The binder, an antibody Fv, covered a largely helical surface of an anti-sigma factor antagonist from Chromatiaceae. Leucines, valines and serines lined the helices, the adjoining loops presented further nonpolar side chains, and charged residues dotted both.

Target sequence: MILEHHQQQGVDIVHLPARLVMANSAQAREELKQIIVSGNGKVVVDLSATNFMDSSGLAVIVVALEVAHNMQGDLYLTRMSNTIRALFELTRLHTVFQIFDDPASAIEAYQ

Starting binder: VH: QVQLVQSGAEVKKPGASVKVSCKAFGYTFTDFFIHWVRQAPGQGLEWVGWIDPAIGATNYAQKFQGRVTMTRDTSISTAYMELSRLRSDDTAVYYCARLINLGPDSGIWGQGTMVTVSS VL: DIQMTQSPSSVSASVGDRVTIACRASESIYIFLNWYQQRPGKAPQLLIYAATLLASGVPSRFSGSGSGTDFTLTINSLQPEDFATYYCQQDFLFTLTFGGGTKLEIK

Modelled complex:
């Protein structure tokens, strides 16, 4: 298990590891998929521990959004470092996700 | 000055093995995968596989399963690719590359190593 | 596995021309597509990453577009140094696939 997961107010909160890269992306993708399909499609991904991602890591998050949408849900991002935020902006992925400064705001948006 | 420097050209007979080295400079070797890509004369690029230098995990293209071994020595920041049971159609330039790192400076390639297999 | 189909396989053009090269993935790779330029006898060099973003030092006459399965490299106002072979390459997830290449030759 490389993803930490808990539920709060009917929302699945998933914490990404410090590095999300090709070496662990297959495991992360499967774990995240299982968390989403076992829930109700309301997902918040917390990146507070994450300091590095490559293209494989970004792809995991994009695929997870698609999984959540197929369940009539969504996937919000929260607590990105400036470095990770810049990566999403550089790749234009910031336009694909709703991004919140803190988990409480993201959870509230589902209510 | 990020760069990858490869060992020199090799001439081999069919049935032999070859081991190509790739030494990394200017970055933390264990932070990025090393990919191996080959190019036969006049042909396109063909992915051979990758190694994660941090843990030694590998993934090989199906075509090379059972004939290729990728290793590394982190103390000298060097990756290796060994190809066994060589045939004439293994004649190619073999590159090591750091291909998966989003950013304007991604895609760092070694200079290539010509491997010629002839009887 | 994801197949990358590149077209045309070759094109003849003159200095100053506009050239368009296409790349199609067998399934969605979102934006995870790179373009490389390879001059004869040299290693490939990155031109475009994440489908549309220029690598360091790449002239603005190069541009990339597309997402999902259909991608395009465009070279505006060809220069003598642009006559080379161009490859697309997907890096979606943990395997890689290259297109077959497009050789750009002087007419």
């Amino acid at each position: 298990m490389i993803l930490e997961h808990h539920q709060q107010q009917g929302v699945d909160i998933v914490h990404l590891p410090a590095r999300l890269v090709m070496a662990n992306s297959a495991q992360a993708r499967e774990e995240l998929k299982q968390i989403i399909v076992s829930g109700n499609g309301k997902v918040v991904v917390d990146l507070s521990a994450t300091n590095f991602m490559d293209s494989s890591g970004l792809a995991v998050i994009v695929v997870a959004l698609e999984v959540a949408h197929n369940m009539q849900g969504d996937l919000y991002l929260t607590r990105m470092s400036n470095t990770i935020r810049a990566l999403f902006e550089l790749t234009r992925l910031h336009t694909v996700f709703q991004i919140f400064d803190d988990p409480a705001s993201a959870i509230e948006a589902y209510q | 000055q990020v760069q990858l420097v490869q060992s020199g050209a090799e001439v081999k007979k069919p049935g032999a093995s070859v081991k190509v080295s790739c030494k990394a400079f200017g970055y933390t070797f264990t932070d990025f995968f090393i990919h191996w890509v080959r190019q036969a004369p006049g042909q396109g690029l063909e992915w051979v596989g990758w190694i994660d230098p941090a843990i030694g995990a590998t993934n090989y293209a199906q075509k090379f399963q059972g004939r290729v071994t990728m290793t590394r020595d982190t103390s000298i920041s060097t990756a290796y690719m060994e190809l066994s049971r060589l045939r004439s159609d293994d004649t190619a330039v073999y590159y090591c590359a750091r291909l998966i790192n989003l950013g304007p400076d991604s895609g760092i390639w070694g200079q290539g190593t010509m491997v010629t297999v002839s009887s | 596995d994801i197949q990358m189909t590149q077209s045309p396989s070759s094109v003849s053009a003159s200095v100053g021309d506009r050239v368009t090269i296409a790349c199609r993935a067998s399934e969605s790779i979102y934006i995870f597509l790179n373009w490389y330029q390879q001059r004869p006898g040299k290693a490939p060099q990155l031109l475009i990453y994440a489908a549309t973003l220029l690598a360091s030092g790449v002239p603005s006459r190069f541009s990339g577009s597309g997402s999902g399965t259909d991608f395009t490299l465009t070279i505006n106002s060809l220069q003598p140094e642009d006559f080379a072979t161009y490859y697309c390459q997907q890096d979606f997830l943990f395997t890689l696939t290259f297109g077959g290449g497009t050789k750009l030759e002087i007419k």

Binder residues carry HC or LC for the heavy or light chain and are numbered sequentially along each, while residues without a chain label belong to the target. All structures were predicted, and every outcome came from comparing computed interfaces, with nothing measured in a laboratory.

## HC position 50

The swap HC p.Trp50Phe shrank an aromatic residue in CDR-H2, whose contacts were unknown because the starting design could not be placed reliably. Predicted binding was reduced. The variant's placement was also uncertain, so no structural explanation was available, and the start remained the current lead.

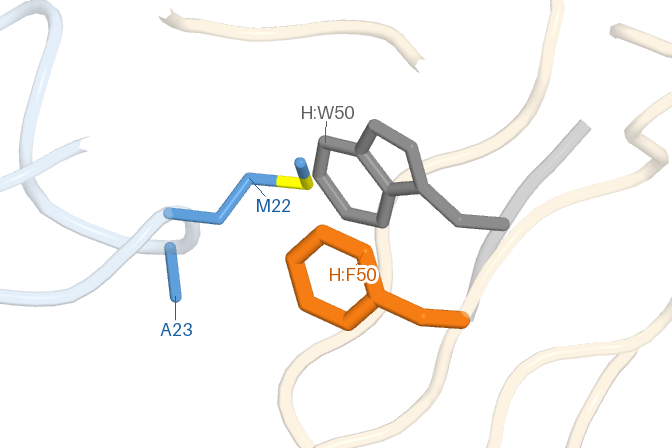
HC p.Trp50Phe is shown with the old side chain gray, the new one orange, and target Met22 and Ala23 blue. In every panel, a dashed line is a polar contact in that particular model; the text goes by what most predictions agree on, which may be fewer bonds.

## LC position 93

In CDR-L3, LC p.Leu93Thr replaced a leucine whose contacts were likewise undefined. By the model, this variant was far more likely to bind, and it became the current lead. The complex now had a credible arrangement, although the threonine only grazed Met22 and Ser56. A smaller, more polar side chain may have let the surrounding loop settle against the target.

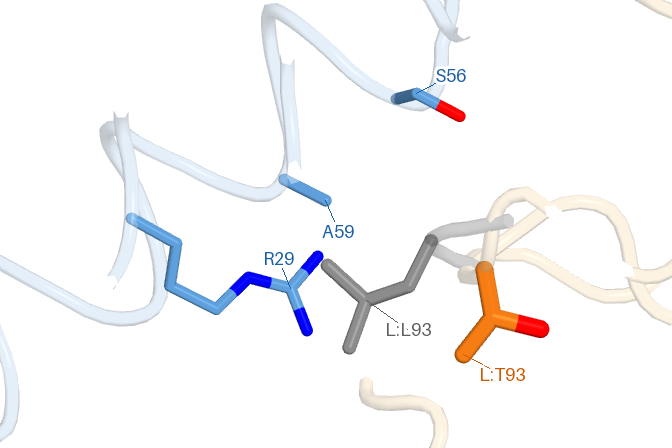
LC p.Leu93Thr is shown with target Arg29, Ser56 and Ala59.

## HC position 50 again

HC p.Trp50Met exchanged the tryptophan, now resting on Met22 and Ala23, for a flexible chain. Predicted binding was greatly reduced. Methionine found no stable partner, and the binder shifted: HC Phe32 left Phe52, HC Phe33 left Val21, and HC Asp52 lost its salt bridge to Arg19. LC Ile31 met Thr91 and LC Phe94 met Ser25 instead. The broad indole ring probably helped hold the heavy chain in position.

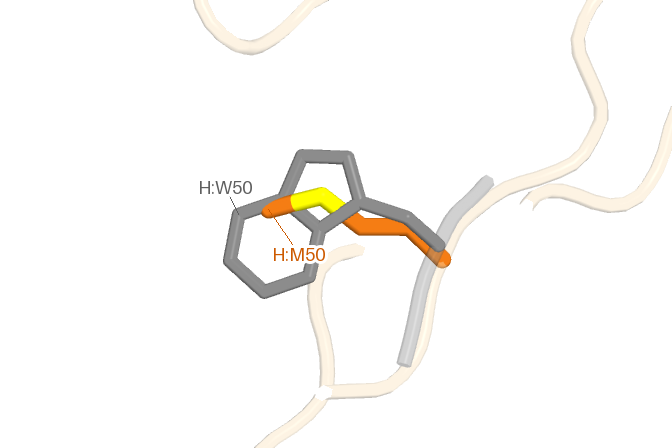
HC p.Trp50Met is shown with the old binder laid onto the new pose.

## LC position 91

The swap LC p.Asp91Glu lengthened a CDR-L3 residue that hydrogen-bonded to Ser55 through both backbone and side chain. Predicted binding was essentially unchanged, and aspartate stayed. Glutamate kept the backbone bond but replaced the other with packing, while HC Leu102 traded Asp54 and Leu87 for Thr91. Gains and losses may have cancelled.

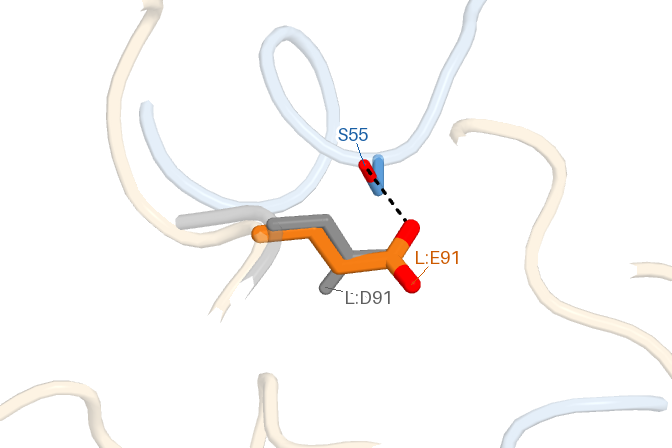
LC p.Asp91Glu appears beside target Ser55.

## LC position 49

A framework tyrosine that hydrogen-bonded to the backbone of Leu90 was changed by LC p.Tyr49Glu. The model rated the variant less likely to bind. Glutamate made no lasting contact, plausibly because it lacked tyrosine's reach and hydrogen bond donor. Heavy-chain contacts with Val21 and Ala23 and the Arg19 salt bridge also disappeared, although HC Asp31 gained a backbone hydrogen bond to Arg19 and LC Leu53 reached Leu90.

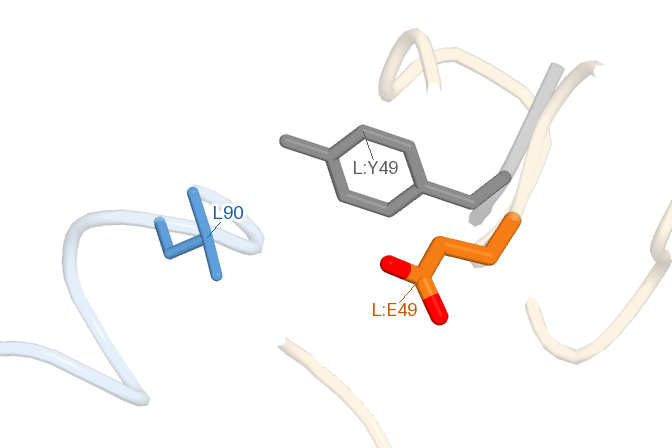
LC p.Tyr49Glu is drawn with target Leu90.

## LC position 32

LC p.Phe32Asn put a small amide in place of a CDR-L1 ring that lay against Ser55, Leu58, Ala59 and Val62. Predicted binding fell sharply. The binder could no longer be placed with confidence, suggesting that covering this mostly nonpolar helix face helped anchor it.

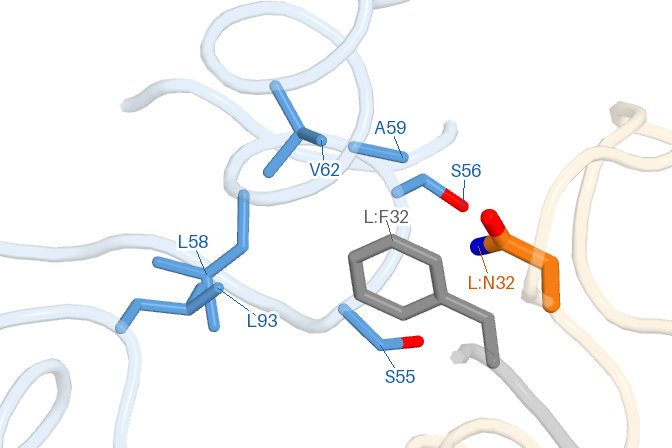
LC p.Phe32Asn is shown among target Ser55, Leu58, Ala59 and Val62.

## HC position 55

In CDR-H2, HC p.Ile55Glu replaced an isoleucine that had no consistent target contact. Predicted binding was greatly improved, making this the current lead. The glutamate only brushed Arg19, and LC Asp91 added packing on Ser55. Attraction to the arginine or removal of an exposed hydrophobic group may have helped, but these modest contacts did not explain so large an effect.

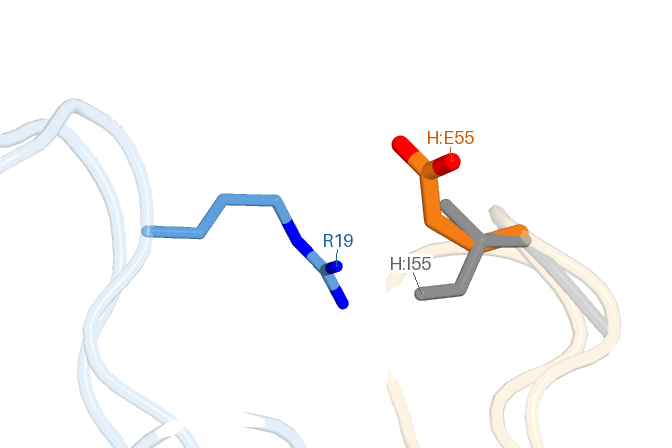
HC p.Ile55Glu appears with target Arg19.

## HC position 102

The swap HC p.Leu102His altered a CDR-H3 leucine nestled among Asp54, Ser55, Leu58, Leu87 and Thr91. This variant was less likely to bind, by the model. Histidine hydrogen-bonded to the Met53 backbone and still touched Asp54 and Leu87, but lost the rest. The polar bond apparently could not repay the lost packing.

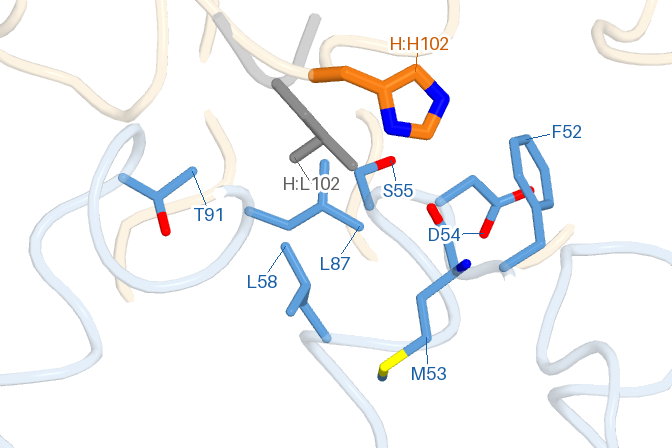
HC p.Leu102His is drawn with target Met53, Asp54, Leu58, Leu87 and Thr91.

## LC position 94

LC p.Phe94Glu substituted an acid for a CDR-L3 ring touching Met22 and Ala26. Predicted binding was improved, and the swap joined the current lead. Glutamate retained only the Met22 contact, and HC Phe33 lost Ala23. The contacts did not account for the gain, though a polar group might suit a partly exposed position.

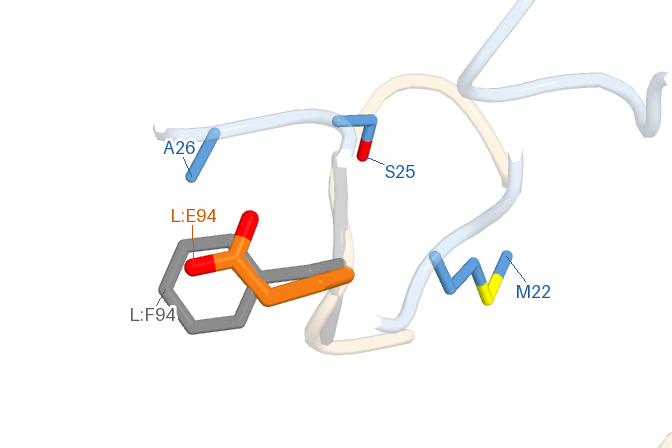
LC p.Phe94Glu is shown near target Met22, Ser25 and Ala26.

## HC position 54

A CDR-H2 alanine just within reach of Arg19 was enlarged by HC p.Ala54Phe. The model found binding about as likely as before, so alanine was retained. The ring did lie against Arg19, but covering a flexible, charged side chain perhaps offered little.

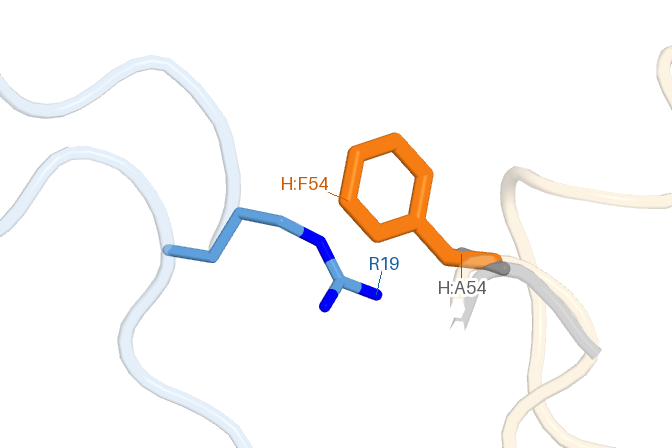
HC p.Ala54Phe appears beside target Arg19.

## LC position 53

In CDR-L2, LC p.Leu53Glu replaced a leucine resting on Thr91 and Arg92. Predicted binding held level, and the swap was not kept. Glutamate formed a salt bridge with Arg92, while LC Ala50 took over contact with Thr91. The cost of stripping water from the charges may have offset their attraction.

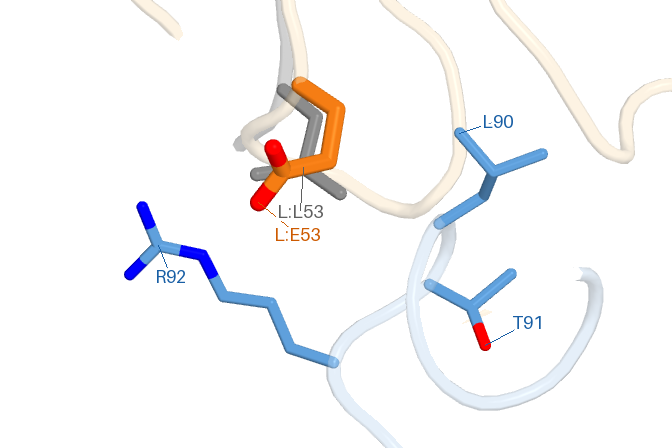
LC p.Leu53Glu is drawn with target Leu90, Thr91 and Arg92.

## HC position 100

HC p.Ile100His changed a CDR-H3 residue that skimmed Asp54. Predicted binding was about the same, leaving the current lead in place. Histidine packed against Met22 and Asp54 and made backbone hydrogen bonds with Ser55, and HC Phe33 regained Ala23. However, HC Leu102 lost Asp54 and LC Leu96 lost Met22, so contacts seemed mostly to have been redistributed.

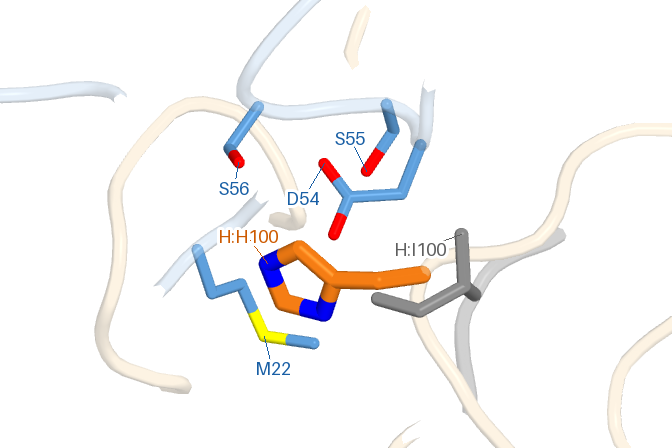
HC p.Ile100His is shown with target Met22, Asp54, Ser55 and Ser56.

## LC position 49 again

The swap LC p.Tyr49Trp replaced the tyrosine bonded to the Leu90 backbone with a larger aromatic. By the model, the variant was about equally likely to bind, and tyrosine stayed. Tryptophan lay against Leu90 and Thr91, LC Leu53 lost its contacts, and HC Phe33 reached Ala23. Ring packing apparently compensated for the hydrogen bond, as glutamate could not.

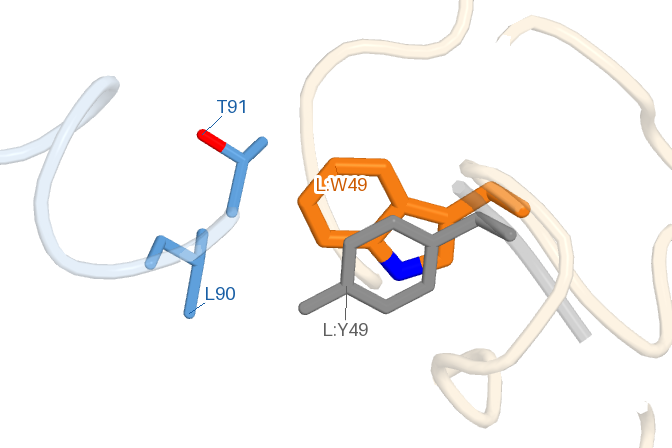
LC p.Tyr49Trp appears with target Leu90 and Thr91.

## LC position 30

LC p.Tyr30Leu removed a CDR-L1 tyrosine that spanned Val62, Val63 and Glu66 and hydrogen-bonded to the last. Predicted binding was reduced. Leucine reached only Val62, which LC Phe32 no longer touched. Tyrosine probably suited this helix by offering a ring to the valines and a hydroxyl to the acid.

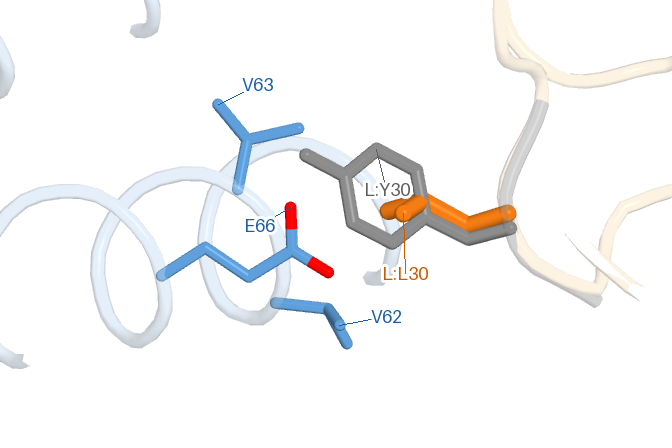
LC p.Tyr30Leu is drawn with target Val62, Val63 and Glu66.

## LC position 32 again

With LC p.Phe32Arg, a long, charged side chain replaced the ring covering Ser55, Leu58, Ala59 and Val62. The model judged binding far less likely. As with asparagine, no reliable arrangement emerged, suggesting that this site needed a nonpolar partner and that size alone was insufficient.

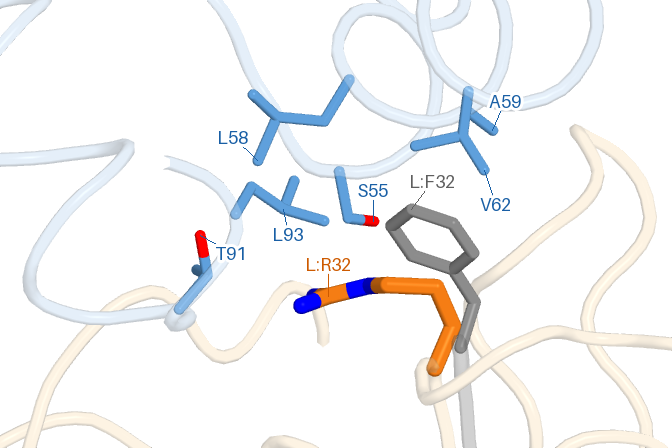
LC p.Phe32Arg is shown among target Ser55, Leu58, Ala59 and Val62.

## The resulting design

The best design combined LC p.Leu93Thr, HC p.Ile55Glu and LC p.Phe94Glu. It had a confidently modelled interface and far better predicted binding than the start.

Final binder: VH: QVQLVQSGAEVKKPGASVKVSCKAFGYTFTDFFIHWVRQAPGQGLEWVGWIDPAEGATNYAQKFQGRVTMTRDTSISTAYMELSRLRSDDTAVYYCARLINLGPDSGIWGQGTMVTVSS VL: DIQMTQSPSSVSASVGDRVTIACRASESIYIFLNWYQQRPGKAPQLLIYAATLLASGVPSRFSGSGSGTDFTLTINSLQPEDFATYYCQQDFTETLTFGGGTKLEIK

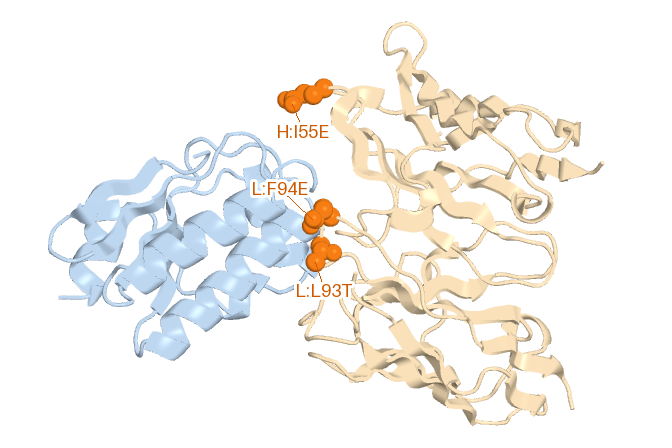
The whole complex is shown with the target pale blue, the binder pale orange, and side chains that differ from the start as orange spheres.

Against this target, the predictions favored aromatic and nonpolar side chains at the heart of the interface: LC Phe32 and LC Tyr30 along the helix from Ser55 to Glu66, HC Leu102 against Leu58 and Leu87, and HC Trp50 on Met22 and Ala23. LC position 49 accepted either tyrosine or tryptophan beside Leu90. Polar links ran from LC Asp91 to Ser55 and from HC Asp52 to Arg19.

Where contact was light, the model preferred polar residues to hydrophobic ones, with threonine at LC 93 and glutamate at HC 55 and LC 94. It disfavored shrinking the central aromatics or putting polar or charged groups in the nonpolar sites, and it gave no net reward for a new salt bridge or hydrogen bond that came at the expense of existing packing.